Student: The target is the protein with UniProt accession B0R6T4: MARFGVDEAGKGPVLGSMFAAAVAGDPAAVPDGVADSKRLSADRRAELDDRVRASMRVGVAEVPVDRIDDPETDMNTLTVAAQADALGRVVADGMAGYVDAGDVNEQRFGRRVANRVAADVAVTAEHGADDEYDLVAAASIVAKVARDAHVDALAAAFDADIGSGYPSDSTTREFLAAYVREHGELPECARASWQTSRDALGAAEQSALDEF

The starting design is an antibody Fv: VH: EVQLVESGGGLVKPGGSLRLSCAASGFTFSNAWMSWVRQAPGKGLEWVGRIKSKTDGGTTDYAAPVQGRFTISRDDSKNTLYLQMNSLKTEDTAVYYCTTDYGDYEWYFDLWGQGTLVTVSS VL: DVQMTQSPSSLSASVGDRVTITCRASQSISSYLSWYQQRPGKAPNLLIYKASSLQSGVPSRFSGSGSGTDFTLTISTLQPEDFATYYCQQSYSTPLTFGQGTKVEIK

How does it sit on the target?

Tutor: It has no reliable placement. Every structure and outcome we discuss is computed, and none comes from a binding experiment. Residues are numbered sequentially along each chain, not by an antibody scheme.

Student: What happens with heavy Gly103 to Tyr plus light Gln55 to Glu?

Tutor: Predicted affinity stays just as poor. The mutations put an aromatic ring in CDR-H3 and a negative charge in CDR-L2, but the antibody still finds no definite position. Neither is kept.

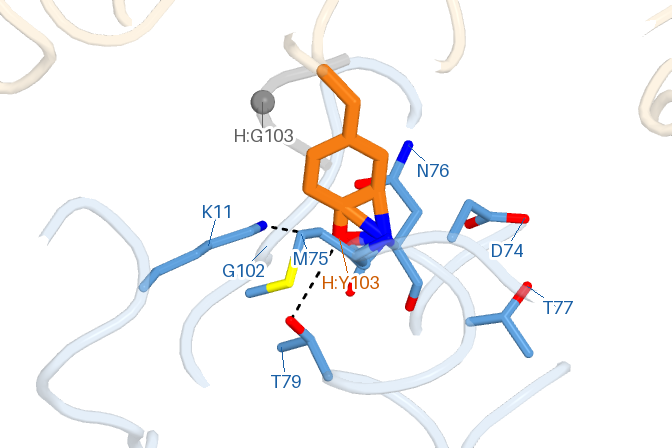
Heavy Gly103 to Tyr near target Asp74 and Asn76, with the old binder overlaid on the new pose, the old residue gray, the new orange and the target's blue. The close-ups each come from a single predicted structure, whose polar contacts are dashed; only those that persist from model to model count as bonds in the text.

Student: And heavy Asn31 to Asp, heavy Trp107 to Tyr and light Gln55 to Glu?

Tutor: Again, predicted affinity is unchanged. Acids in CDR-H1 and CDR-L2 and a smaller ring in CDR-H3 leave the placement unresolved, so the start remains the working design.

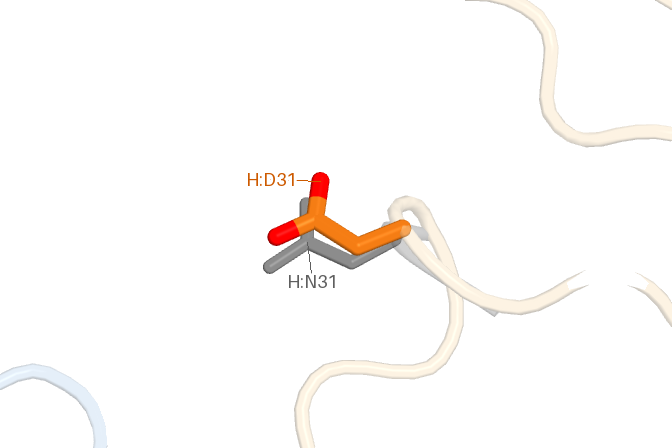
Heavy Asn31 to Asp, with no target residue near enough to draw.

Student: What about heavy Tyr105 to Asp alone?

Tutor: This variant matches the start's poor predicted affinity. It trades a CDR-H3 ring for a short carboxylate, with no trustworthy contacts before or after, and is dropped.

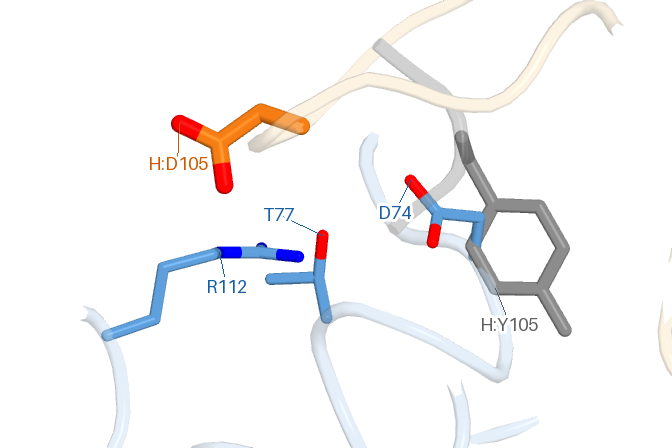
Heavy Tyr105 to Asp, with target Asp74, Thr77 and Arg112.

Student: And light Ser91 to Asn?

Tutor: Predicted affinity does not move. Replacing a hydroxyl with a larger amide in CDR-L3 leaves the binding site just as uncertain, so the serine stays.

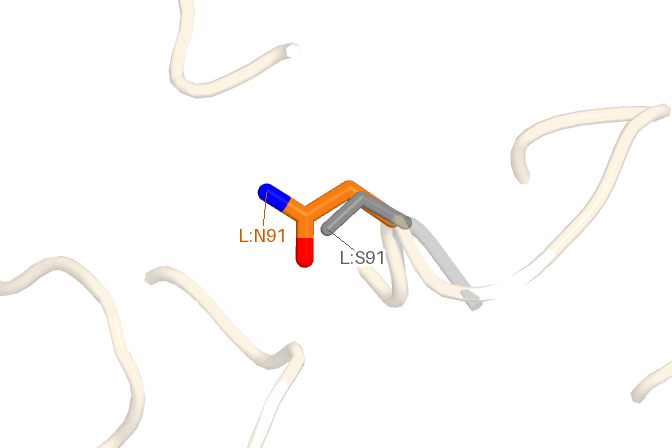
Light Ser91 to Asn, with no target residue in range.

Student: How do heavy Thr55 to Tyr and light Gln55 to Glu fare together?

Tutor: Predicted affinity is higher, and both enter the working design. Tyrosine gives CDR-H2 a broad surface to pack with, while glutamate can pair with a positive charge. The pose is still doubtful, however, so contacts cannot explain the gain. The glutamate also appears in earlier variants that gain nothing, but neither mutation is tested alone.

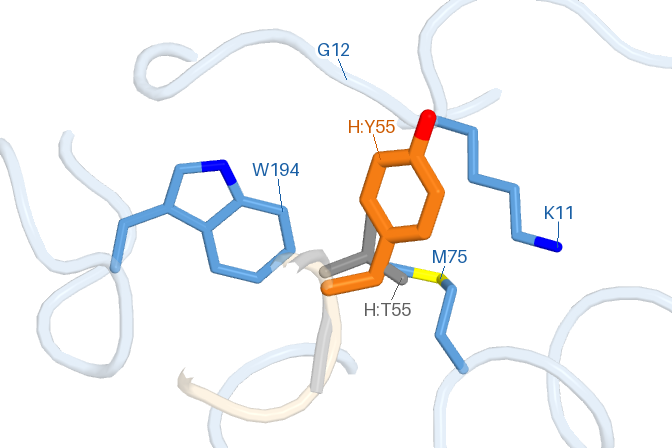
Heavy Thr55 to Tyr, with target Lys11, Gly12, Met75 and Trp194.

Student: From there, what about heavy Tyr55 to Thr with light Lys50 to Asp?

Tutor: That lowers predicted affinity, and is discarded. Losing the ring may be costly, as may reversing a charge in CDR-L2. Without a dependable pose, the two cannot be told apart.

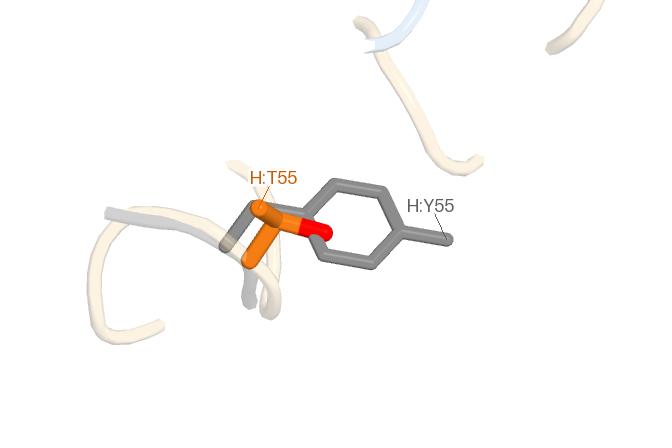
Heavy Tyr55 to Thr, with no target residue close enough to show.

Student: What does heavy Glu106 to Ser do?

Tutor: Predicted affinity is lower, so the glutamate stays. As a single mutation, it suggests that length or negative charge helps at this point in CDR-H3, at least in this design, though no reliable contact shows how.

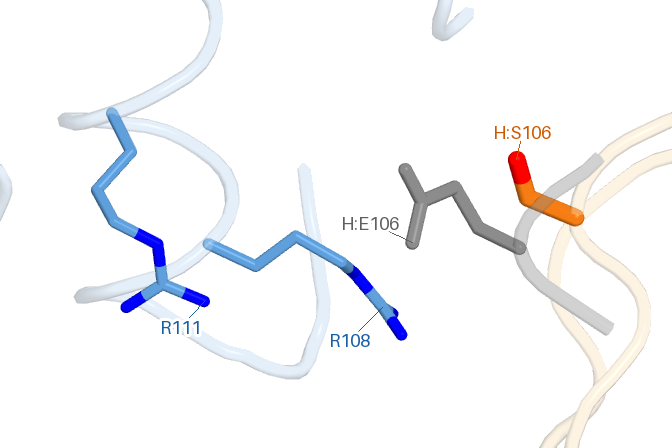
Heavy Glu106 to Ser, with target Arg108 and Arg111.

Student: And heavy Tyr55 to Thr, heavy Asp56 to Tyr and light Lys50 to Asp?

Tutor: This variant also has lower predicted affinity and is set aside. A tyrosine one position along CDR-H2 apparently does not make up for the other two mutations. The placement remains too uncertain to say more.

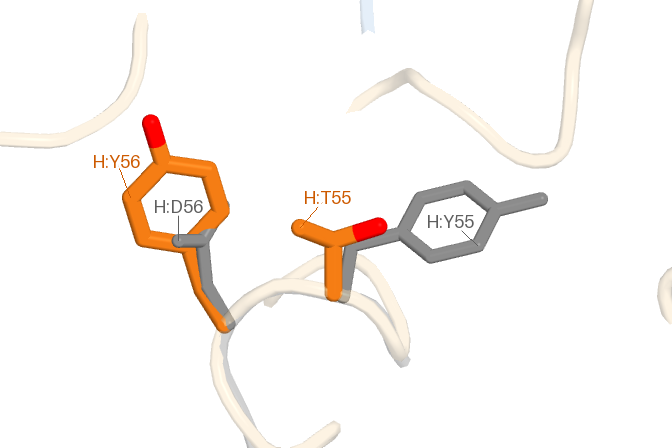
Heavy Tyr55 to Thr and Asp56 to Tyr, with no target residue nearby.

Student: What comes of heavy Gly103 to Tyr with heavy Tyr108 to Pro?

Tutor: Higher predicted affinity, and both are carried forward. The antibody now takes a credible pose, in which heavy Tyr103 rests against target Asp74, Asn76 and Asp103 and hydrogen-bonds to that last residue. Tyrosine suits such a polar patch, offering both a flat ring and a hydroxyl. Heavy Pro108 only grazes target Arg108. Removing glycine and adding proline both restrict a backbone, so the pair may also steady CDR-H3, but their shares are not separated here.

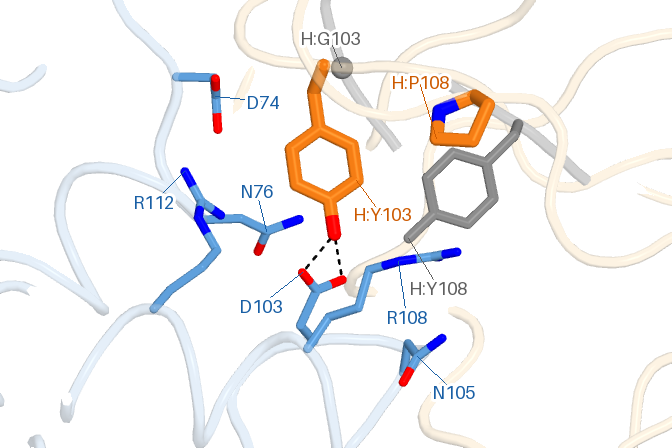
Heavy Gly103 to Tyr and Tyr108 to Pro, with target Asp74, Asn76, Asp103 and Arg108.

Student: Suppose the heavy chain then takes Thr28 to Arg, Tyr102 to Trp and Leu111 to Tyr?

Tutor: Predicted affinity is far lower, and the working design stands. Beforehand, heavy Thr28 just brushes target His127, while heavy Tyr102 and Leu111 make no consistent contact. Afterwards the defined pose is gone. All three side chains grow, so crowding is possible, but no single cause stands out.

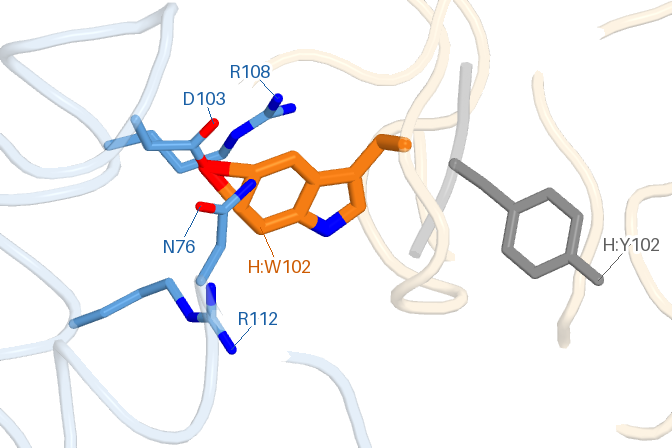
Heavy Tyr102 to Trp, with target Asn76, Asp103, Arg108 and Arg112.

Student: What about heavy Asn31 to Asp, Glu106 to Ser and Leu111 to Tyr?

Tutor: Predicted affinity is about the same, so the variant is not adopted. Heavy Asn31 hydrogen-bonds to target Lys11, to the backbone of target Gly102 and, through its own backbone, to target Asn76. Aspartate, lacking the amide's donor group, instead makes a salt bridge with target Lys11.

Heavy Tyr111 gains packing against target Val104, but heavy Phe27 loses its contact with target His127. Heavy position 106 has no steady partner either way. Gains and losses plausibly cancel.

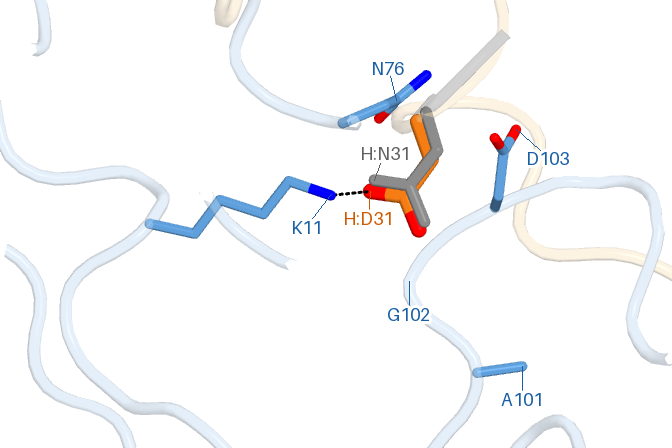
Heavy Asn31 to Asp, with target Lys11, Asn76 and Gly102.

Student: And just heavy Thr28 to Arg with heavy Tyr102 to Trp?

Tutor: The pair gives lower predicted affinity and is rejected. The pose again becomes unreliable, along with the light touch on target His127. These two larger side chains can therefore unsettle the model even with heavy Leu111 intact, though either could be responsible.

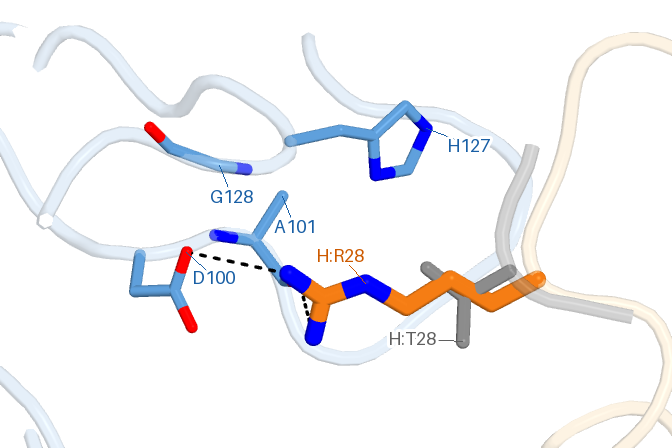
Heavy Thr28 to Arg, with target Asp100, Ala101, His127 and Gly128.

Student: How about heavy Asn31 to Asp, Tyr102 to Trp and Glu106 to Gly?

Tutor: Much lower predicted affinity, so none is kept. With no clear placement, the hydrogen bonds of heavy Asn31 have no identifiable replacement. Every variant carrying heavy Trp102 does worse, which makes it suspect, but it never appears alone, and glycine may also loosen CDR-H3.

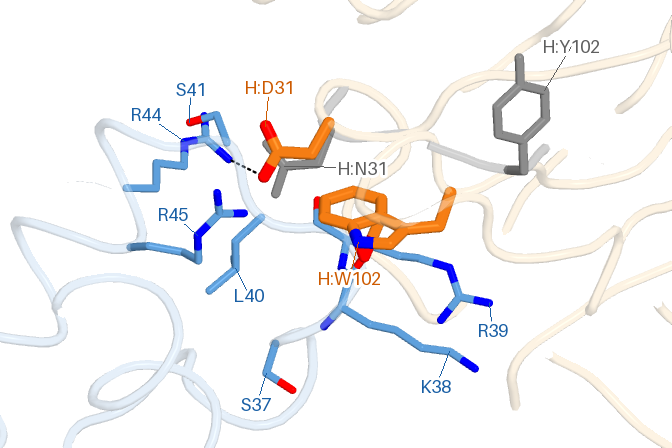
Heavy Asn31 to Asp and Tyr102 to Trp, with the old binder overlaid on the new pose beside target Lys38, Arg39, Arg44 and Arg45.

Student: What happens with heavy Tyr105 to Glu, heavy Leu111 to Tyr and light Tyr32 to Ala?

Tutor: Predicted affinity is far higher, and this becomes the working design. Heavy Tyr111 lies against target Val104, a nonpolar partner that leucine does not steadily reach. Heavy position 105 and light position 32 have no lasting target contact before or after, and heavy Asp56 loses its packing against target Met75.

The contacts do not explain so large a gain, since the same tyrosine contact appears in a variant that only ties. Removing two bulky rings may help the loops settle, but the credit belongs to the combination.

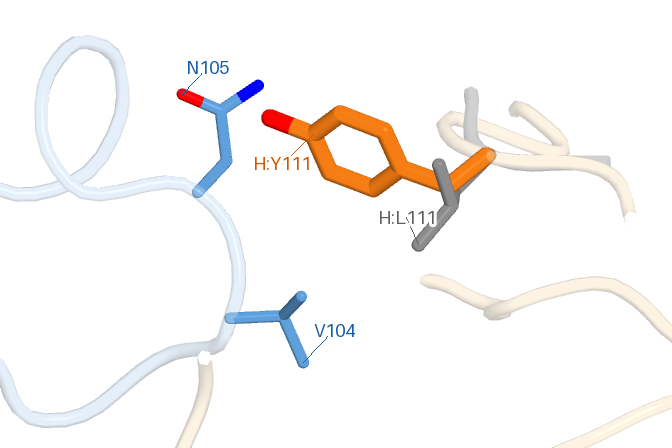
Heavy Leu111 to Tyr, with target Val104 and Asn105.

Student: And heavy Pro108 to Tyr?

Tutor: This reversion lowers predicted affinity, so proline stays. Either residue only skims target Arg108, and the differences lie elsewhere. That arginine loses its packing with light Tyr49 and its salt bridge with light Glu55, while heavy Asp110 comes near the like charge of target Asp103. New packing of heavy Val2 on target Val104 and heavy Asp104 on target Arg112 apparently cannot compensate. Proline probably helps by shaping the loop and positioning other residues.

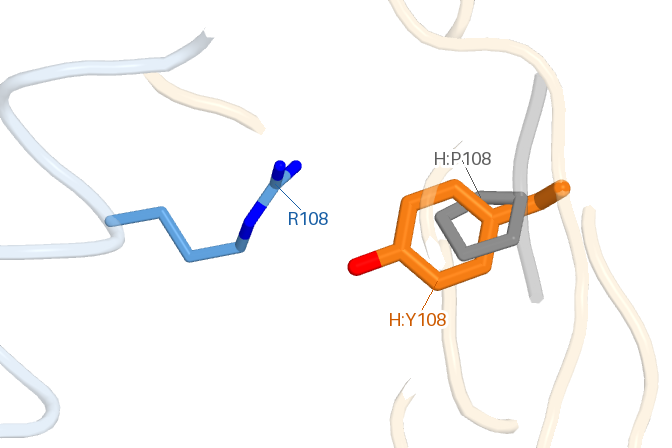
Heavy Pro108 to Tyr, with target Arg108.

Student: Which design is best overall?

Tutor: The one with heavy Thr55 to Tyr, Gly103 to Tyr, Tyr105 to Glu, Tyr108 to Pro and Leu111 to Tyr, plus light Tyr32 to Ala and Gln55 to Glu. Its predicted affinity is far higher than the start's, and its interface is modelled with moderate confidence.

Its sequence is: VH: EVQLVESGGGLVKPGGSLRLSCAASGFTFSNAWMSWVRQAPGKGLEWVGRIKSKYDGGTTDYAAPVQGRFTISRDDSKNTLYLQMNSLKTEDTAVYYCTTDYYDEEWPFDYWGQGTLVTVSS VL: DVQMTQSPSSLSASVGDRVTITCRASQSISSALSWYQQRPGKAPNLLIYKASSLESGVPSRFSGSGSGTDFTLTISTLQPEDFATYYCQQSYSTPLTFGQGTKVEIK

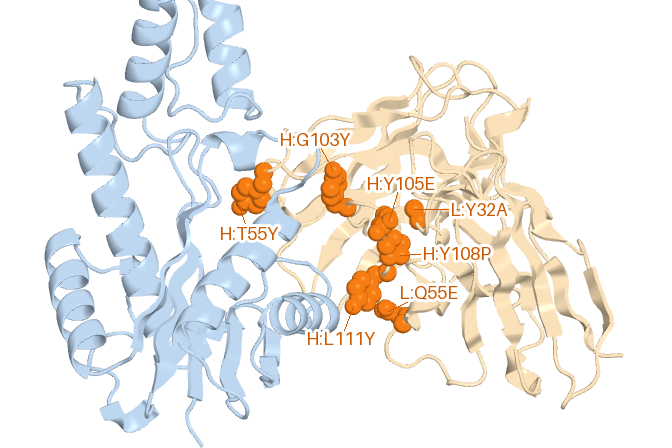
The whole final complex, with the target pale blue, the binder pale orange and side chains that differ from the start as orange spheres.

Student: So what does this target want from a binder?

Tutor: The predictions favor aromatic packing combined with acids facing the target's arginines. Heavy Tyr55 covers target Lys11, Gly12, Met75 and Trp194. Heavy Phe27, Thr100 and Tyr111 gather around target Val104, and heavy Tyr103 leans on target Asp74.

Target Arg108 forms salt bridges with heavy Asp110 and light Glu55, and packs against heavy Tyr102 and light Tyr49, while target Arg112 pairs with heavy Asp104. Polar groups add hydrogen bonds: heavy Asn31 with target Lys11, heavy Tyr102 with target Asp103, light Glu55 with target Asn105, and light Tyr49 with target Arg111.

Single mutations support proline at heavy 108 and, in an earlier design, glutamate at heavy 106, so residues with little direct contact matter too. The predictions disfavor combinations that put tryptophan at heavy 102 or arginine at heavy 28, or that remove heavy Tyr55 while making light 50 acidic. They also suggest placing acids with care, because target Asp103 presents a negative charge within the same site as those arginines.